Minibinder design against ThiS

The starting design is a minibinder of 67 residues that rests its second and third helices against ThiS, a thiamine biosynthesis protein from an Acidobacteriota bacterium. All structures and binding effects described here are computed by a model, and none has been measured.

Target sequence: MKLEINGEEKSFEWPLTLLSLIEQMGLKPDRVAVELNREIVSRDRWAQTNLADGDRLEIVHFVGGGRNSCSASSAANLDFPPGTPLVTSEIH

Starting design: GAREVEREFLRTFEGMSVYAPVNKDAFRAARIILRNWKRAKSLEQRREVVKVLRESYEIVDEIMRNQ

Folding the sequences together gives this model.
């Protein structure tokens, strides 16, 4: 089974769930966010979510102490929607 | 209701937006969460987005507080 994870193709043995994938990648389930095929999936649904060949995943693993090394560019918030700048400015 | 879900999204997303400039994982998660919010076509999909937003915010907030 071939999956596209964060823009890179990787191979896994079938059958596979989101939960088992996260565990096989060595990630802590309570430290991860997942989007599967352009649809966000909450943590409690991962064990019931089966993966198929050609599935596309975006996985964010939240690591401790990781300051943003792309900081200034990332902070520019490329194409965040109109409401996001308003929300960001309210933090002041 | 739909308005309550929208209020919760905006409030929690504001919290995430505080961390996005200084934490690359928070920034990436915020991008994914926001595009899913904009793409959502039903209240159920919006509730799912808010659920993941809350999960992600709690993680990021914990990490940033323990620095």
């Amino acid at each position: 089974m071939k999956l596209e994870i964060n823009g890179e193709e990787k191979s896994f043995e079938w059958p596979l769930t989101l939960l088992s994938l996260i565990e096989q990648m060595g990630l802590k389930p309570d430290r991860v966010a997942v989007e599967l095929n352009r649809e966000i999936v909450s943590r409690d649904r991962w064990a019931q979510t089966n993966l198929a060949d050609g599935d596309r995943l975006e996985i964010v693993h939240f690591v401790g102490g990781g300051r943003n090394s792309c900081s200034a560019s990332s902070a520019a918030n490329l194409d965040f929607p109109p409401g996001t700048p308003l929300v960001t400015s309210e933090i002041h | 209701g739909a308005r309550e879900v929208e209020r919760e999204f905006l409030r929690t997303f504001e919290g995430m937006s505080v961390y996005a400039p200084v934490n690359k994982d928070a920034f990436r998660a915020a991008r994914i969460i926001l595009r899913n919010w904009k793409r959502a076509k039903s209240l159920e999909q919006r509730r799912e987005v808010v659920k993941v937003l809350r999960e992600s915010y709690e993680i990021v907030d914990e990490i940033m507080r323990n620095q």

On helix 2, binder R28 reaches target N6 and E58, while binder R35, N36 and R39 gather around target E35. Helix 3 runs along the target's I40 to R45 stretch, then brings binder S56, I59, V60 and I63 against target F62. Each step mutates the incumbent, the best design so far, and is compared with it. Mutations always refer to the binder.

Step 1 makes E55→Q and S56→N, and the result is a much poorer predicted binder. Binder E55 lay against target R43 and hydrogen-bonded to its backbone, whereas the neutral glutamine only grazes it. N56 still rests on target F62. The weakened hold on R43 may be the cost, though the mutations are not tested apart. The starting design stays.

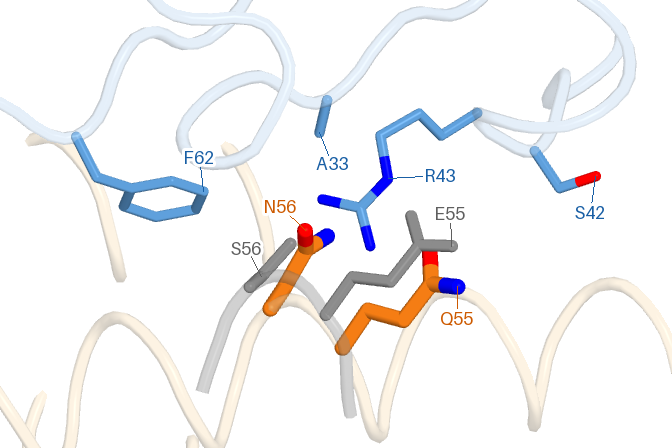
Close-up of E55→Q and S56→N with target A33, S42, R43 and F62, showing old side chains in gray, new ones in orange and target residues in blue. In every panel, a dashed line is a polar contact in that particular model; some don't hold up in repeat predictions, and the text doesn't count them.

Step 2 combines K24→P, F27→A and S56→V, giving a better predicted binder and a new incumbent. Positions 24 and 27 give up their contacts with target N68 and F80, and binder D25 loses a backbone hydrogen bond to target V63. Like the serine, V56 lies against target F62, but it offers the aromatic ring a nonpolar surface. That is a plausible source of the gain, although the credit belongs to the whole set.

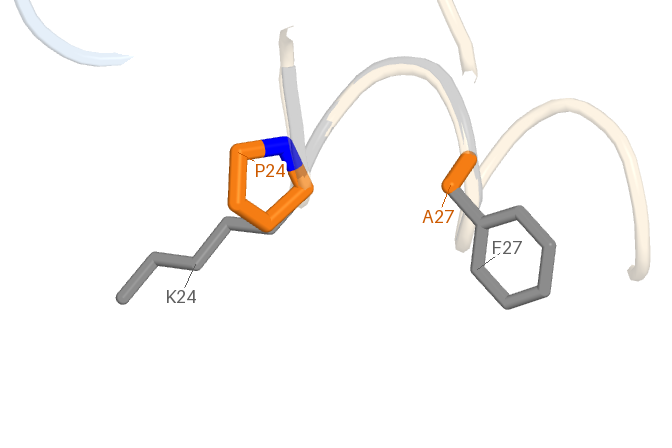
Close-up of K24→P and F27→A, with no target residue near enough to draw.

With N36→D, I63→F and N66→Q, step 3 yields a much poorer predicted binder. Binder N36 hydrogen-bonded to target E35; the aspartate loses that bond and puts negative charge beside the glutamate. F63 spreads onto target R31 and V63, and position 66 had hardly any contact to lose. Charge repulsion is the likeliest explanation, and the incumbent stands.

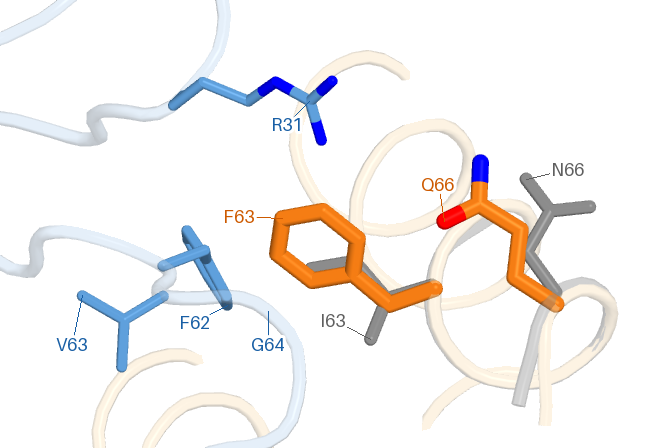
Close-up of I63→F and N66→Q with target R31, F62, V63 and G64.

In step 4, R28→M and I32→L produce a poorer predicted binder and are dropped. Binder R28 formed a salt bridge with target E58 and hydrogen bonds to target N6 and the I59 backbone. Methionine keeps only the nonpolar contact with target V60. L32 sits against target E35 as the isoleucine did, so the missing arginine head group is the more evident loss.

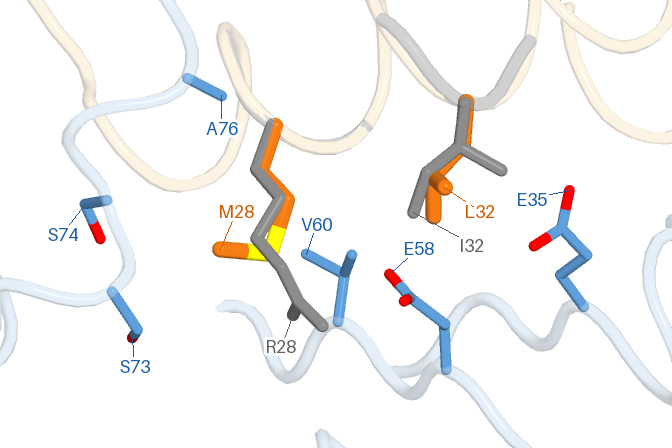
Close-up of R28→M and I32→L with target residues including E35, E58 and V60.

Step 5 pairs R28→M with E48→V, for a poorer predicted binder that is not kept. M28 again touches only target V60. Binder E48 had hydrogen-bonded to target S42 and formed a salt bridge with target R45, and valine can do neither. Both positions lose polar contacts, so their shares of the decline are unclear.

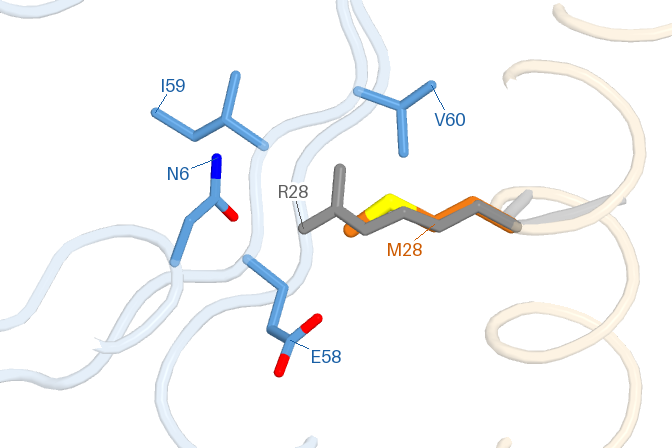
Close-up of R28→M with target N6, E58, I59 and V60.

E44→D, V56→P and I59→V make step 6 a much poorer predicted binder, and it is discarded. The binder adopts a different pose. The shorter V59 leaves target R31 and F62, keeping only D30, while P56 meets target R31, V32 and F62. Position 44 was marginal to begin with. Proline lacks the backbone hydrogen that a helix needs, so it may distort helix 3.

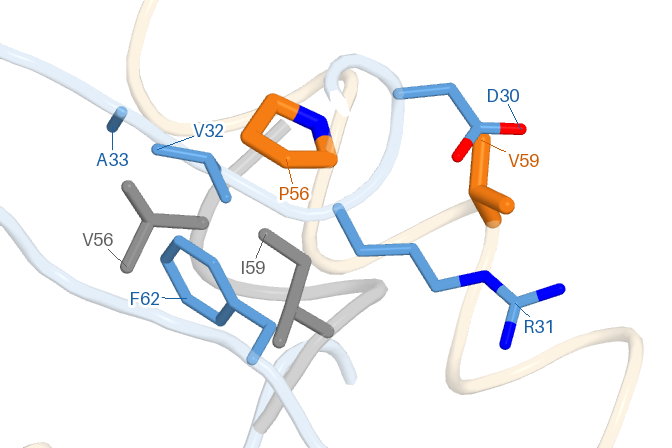
Close-up of V56→P and I59→V with target D30, R31, V32, A33 and F62.

Step 7 brings R39→H and E48→D, and the variant, a poorer predicted binder, is set aside. Binder R39 reached target E35 and the R38 backbone, but histidine makes no lasting contact. D48 keeps the salt bridge to target R45 and loses the hydrogen bonds to S42, and the pose shifts. Both replacements are shorter, which suggests that reach matters along with charge.

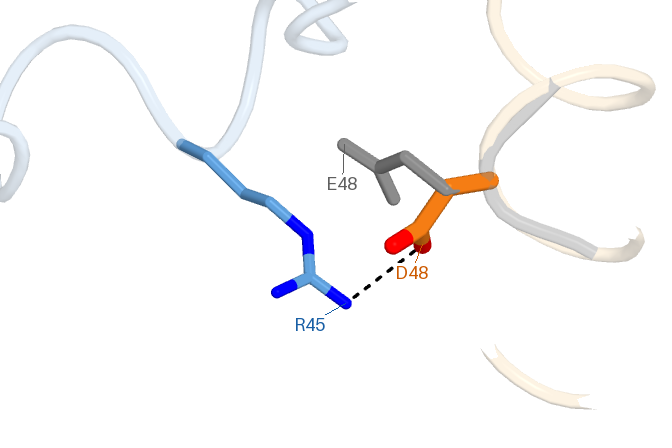
Close-up of E48→D with target R45.

Step 8 introduces R28→K, V56→Q and E62→M. This is a much poorer predicted binder, so the incumbent remains. K28 still meets target N6 and V60 but misses E58 and the I59 backbone, perhaps because lysine's amine cannot span partners as arginine's broad head does. M62 forfeits the glutamate's salt bridge to target R31. Q56 adds a hydrogen bond to the target V32 backbone, while binder E55 loses its own to target R43.

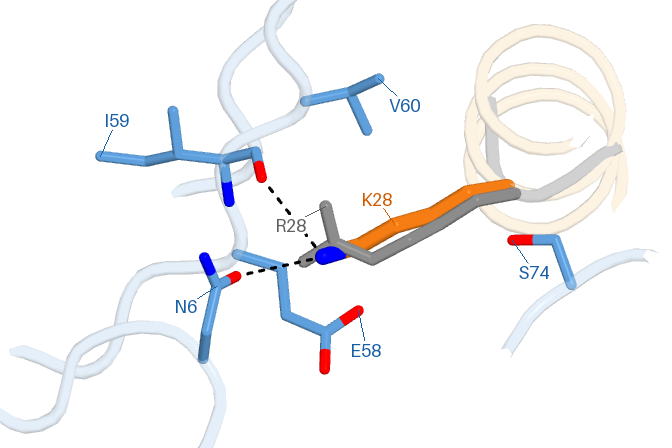
Close-up of R28→K with target N6, E58, I59, V60 and S74.

R28→Y and V56→Y, in step 9, give a much poorer predicted binder and go no further. Y28 hydrogen-bonds to target E58 but loses the salt bridge and the links to N6 and I59. Y56 extends to target A33 and the V34 backbone. The pose shifts, and binder E48 and E55 lose packing against target S42, R45 and R43, as if the bulky rings were displacing helix 3.

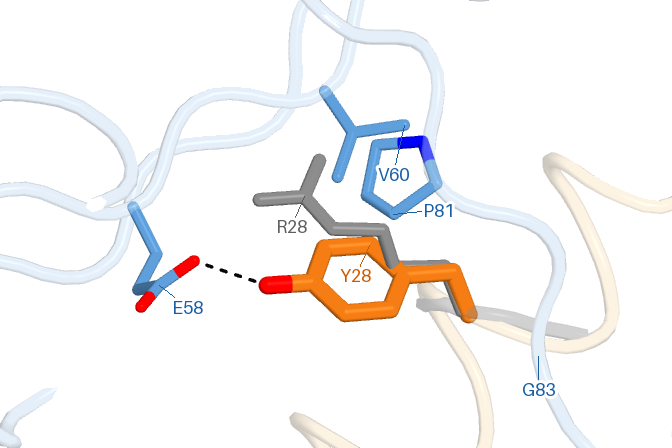
Close-up of R28→Y with target E58, V60, P81 and G83.

Step 10 makes G1→S and P21→Q, which yield a better predicted binder that becomes the incumbent. Neither position holds a steady contact with the target before or after, so contacts do not explain the gain. Removing a proline from helix 1 might help the binder's own fold, but that is conjecture.

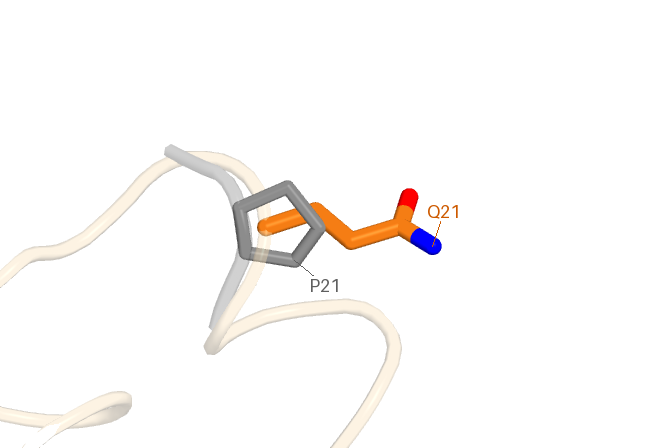
Close-up of P21→Q, with no target residue near enough to draw.

In step 11, A26→G, N36→D and V49→A leave a much poorer predicted binder, which is rejected. Positions 26 and 49 only brush target F62 and I40, with either side chain. D36 keeps its backbone hydrogen bond to target I40 but again trades the bond to E35 for a like charge, and the pose shifts. The repeat strengthens the case against an acid here, though glycine could also loosen helix 2.

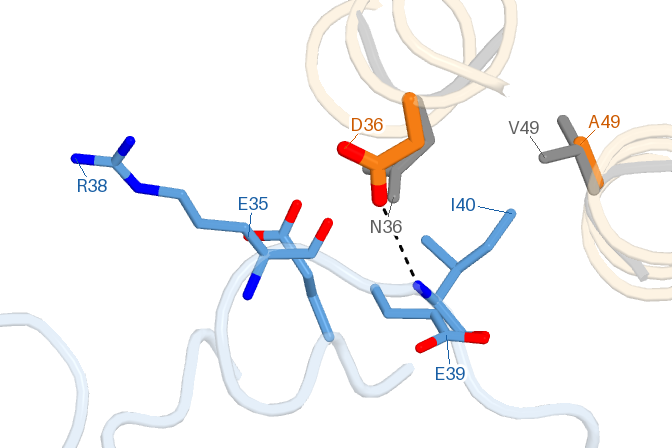
Close-up of N36→D and V49→A with target E35, R38, E39 and I40.

Step 12, with Q21→I and V22→T, is about as good a predicted binder as the incumbent, which stays. Both helix 1 positions remain free of steady target contacts, consistent with the lack of effect.

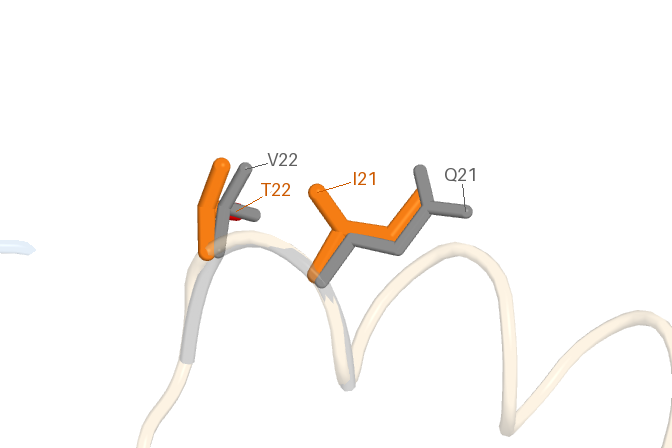
Close-up of Q21→I and V22→T, with no target residue near enough to draw.

A2→P and V5→T make step 13 a better predicted binder, and both are carried forward. These residues at the start of helix 1 have no steady target contact in either form, so the interface offers no explanation. Proline is generally tolerated in a helix's first turn.

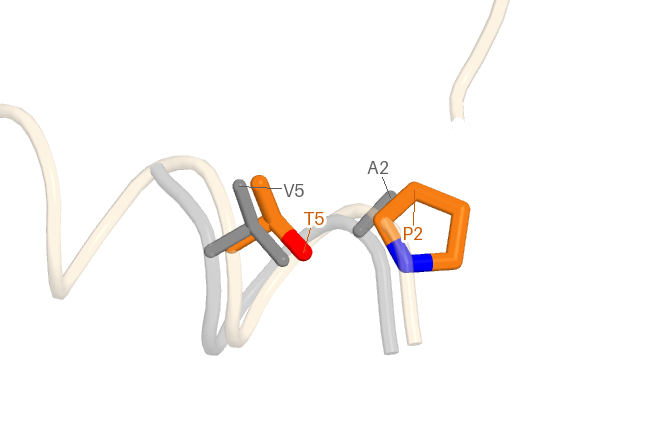
Close-up of A2→P and V5→T, with no target residue near enough to draw.

Step 14 applies R35→Y and V56→F, giving a much poorer predicted binder that is dropped. Y35 replaces the salt bridge to target E35 with a hydrogen bond to target R38. F56 reaches beyond target F62 to V32 and A33. The pose shifts, and binder R39 also loses its salt bridge to E35. Lost charge pairing and crowding at position 56 could both contribute.

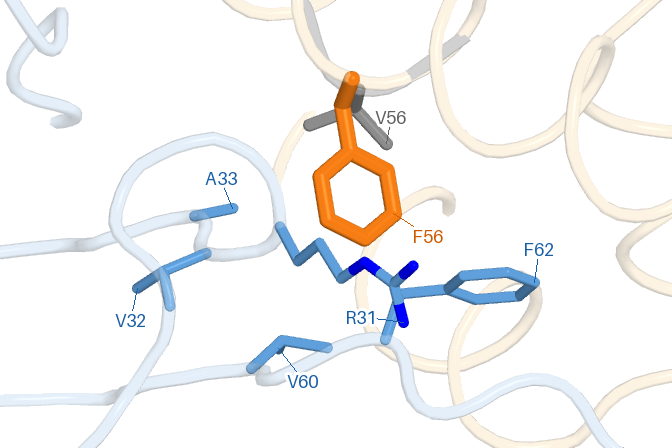
Close-up of V56→F with target R31, V32, A33, V60 and F62.

With E48→H and Q67→N, step 15 is neither a better nor a poorer predicted binder, and the incumbent holds. H48 gives up the salt bridge but hydrogen-bonds to target R45 and the I40 and S42 backbones in a shifted pose. N67 settles against target G66, where the glutamine had only glancing contacts nearby. Position 48 may need suitable hydrogen bonds more than a negative charge.

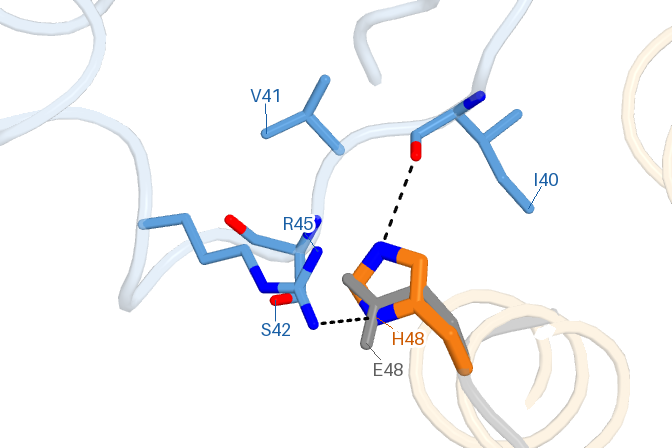
Close-up of E48→H with target I40, V41, S42 and R45.

Step 16 makes G15→K and A29→L, and the much poorer predicted binder that results is not kept. Position 15 stays clear of the target. Binder A29 lay against target F62, and leucine adds V60, but the pose shifts: binder V56 leaves F62, and binder R28 loses its bond to the target I59 backbone. The larger side chain probably wedges the surfaces apart.

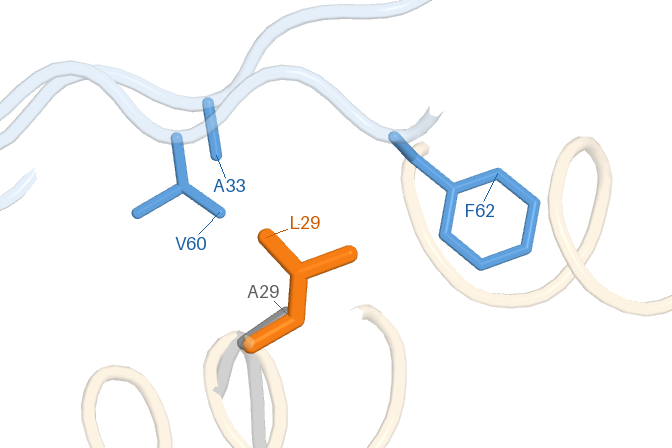
Close-up of A29→L with target A33, V60 and F62.

I32→Q and N36→E turn step 17 into a much poorer predicted binder, and it is discarded. The original residues both touched target E35, with N36 also engaging I40. The variant cannot be placed reliably on the target, so its contacts are unknown. An acid near E35 would fit the earlier aspartate results.

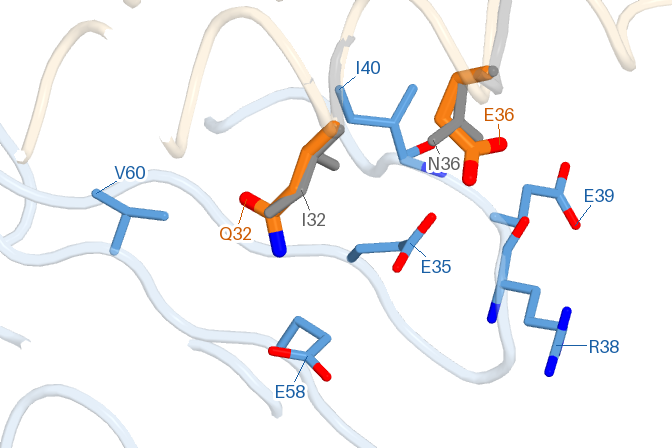
Close-up of I32→Q and N36→E with target residues including E35, R38 and I40.

Step 18 combines N36→Q and I63→E, for a much poorer predicted binder that is also dropped. The longer Q36 still hydrogen-bonds to target E35, but its backbone partner changes from target I40 to R38, and binder R39 loses its bonds to E35 and R38. E63 gains a salt bridge to target R31 while leaving F62 and V63. The new polar contacts apparently cannot offset these losses.

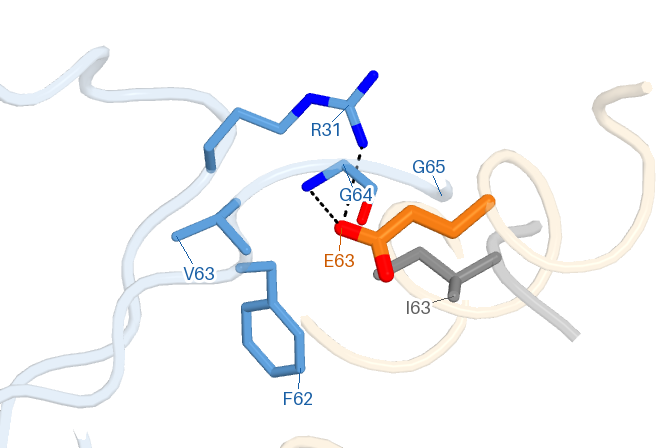
Close-up of I63→E with target R31, F62, V63, G64 and G65.

In step 19, R35→K and V49→F give a much poorer predicted binder, leaving the incumbent in place. Although still positive, K35 loses the salt bridge to target E35 and finds no stable partner. F49 presses on target E39 and I40, where valine hardly reached I40, and the pose shifts. Either the lost pairing or the added bulk could be responsible.

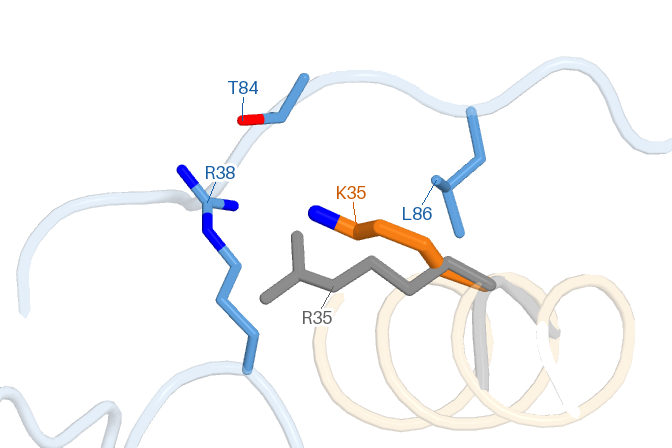
Close-up of R35→K with target R38, T84 and L86.

The best design overall comes from step 13 and carries G1→S, A2→P, V5→T, P21→Q, K24→P, F27→A and S56→V. It is a much better predicted binder than the start, with a confidently modelled interface, yet V56 is its only mutated residue in steady contact with the target.

Final design: SPRETEREFLRTFEGMSVYAQVNPDAARAARIILRNWKRAKSLEQRREVVKVLREVYEIVDEIMRNQ

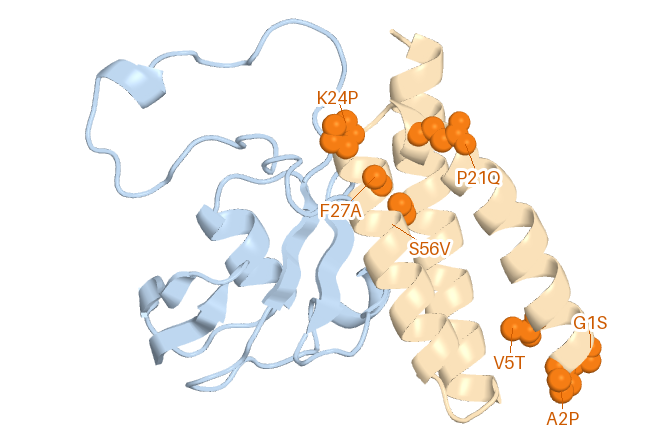
The final complex, with the target in pale blue, the binder in pale orange and side chains that differ from the start as orange spheres.

Since mutations always came in groups, the preferences at single positions are inferences. On helix 2, the predictions favor arginine at binder position 28 for target N6, E58 and I59, and arginines at 35 and 39 flanking a neutral N36 at target E35. On helix 3, they favor a hydrogen-bonding side chain at 48, glutamate or histidine, for target S42 and R45, with E55 at target R43 and E62 at target R31. Around target F62, they favor a small A29 and aliphatic V56, I59, V60 and I63. They weigh against an acid or a longer side chain at 36, lysine in place of R28 or R35, added bulk at 29 or 49, and proline, amides or aromatic rings at 56.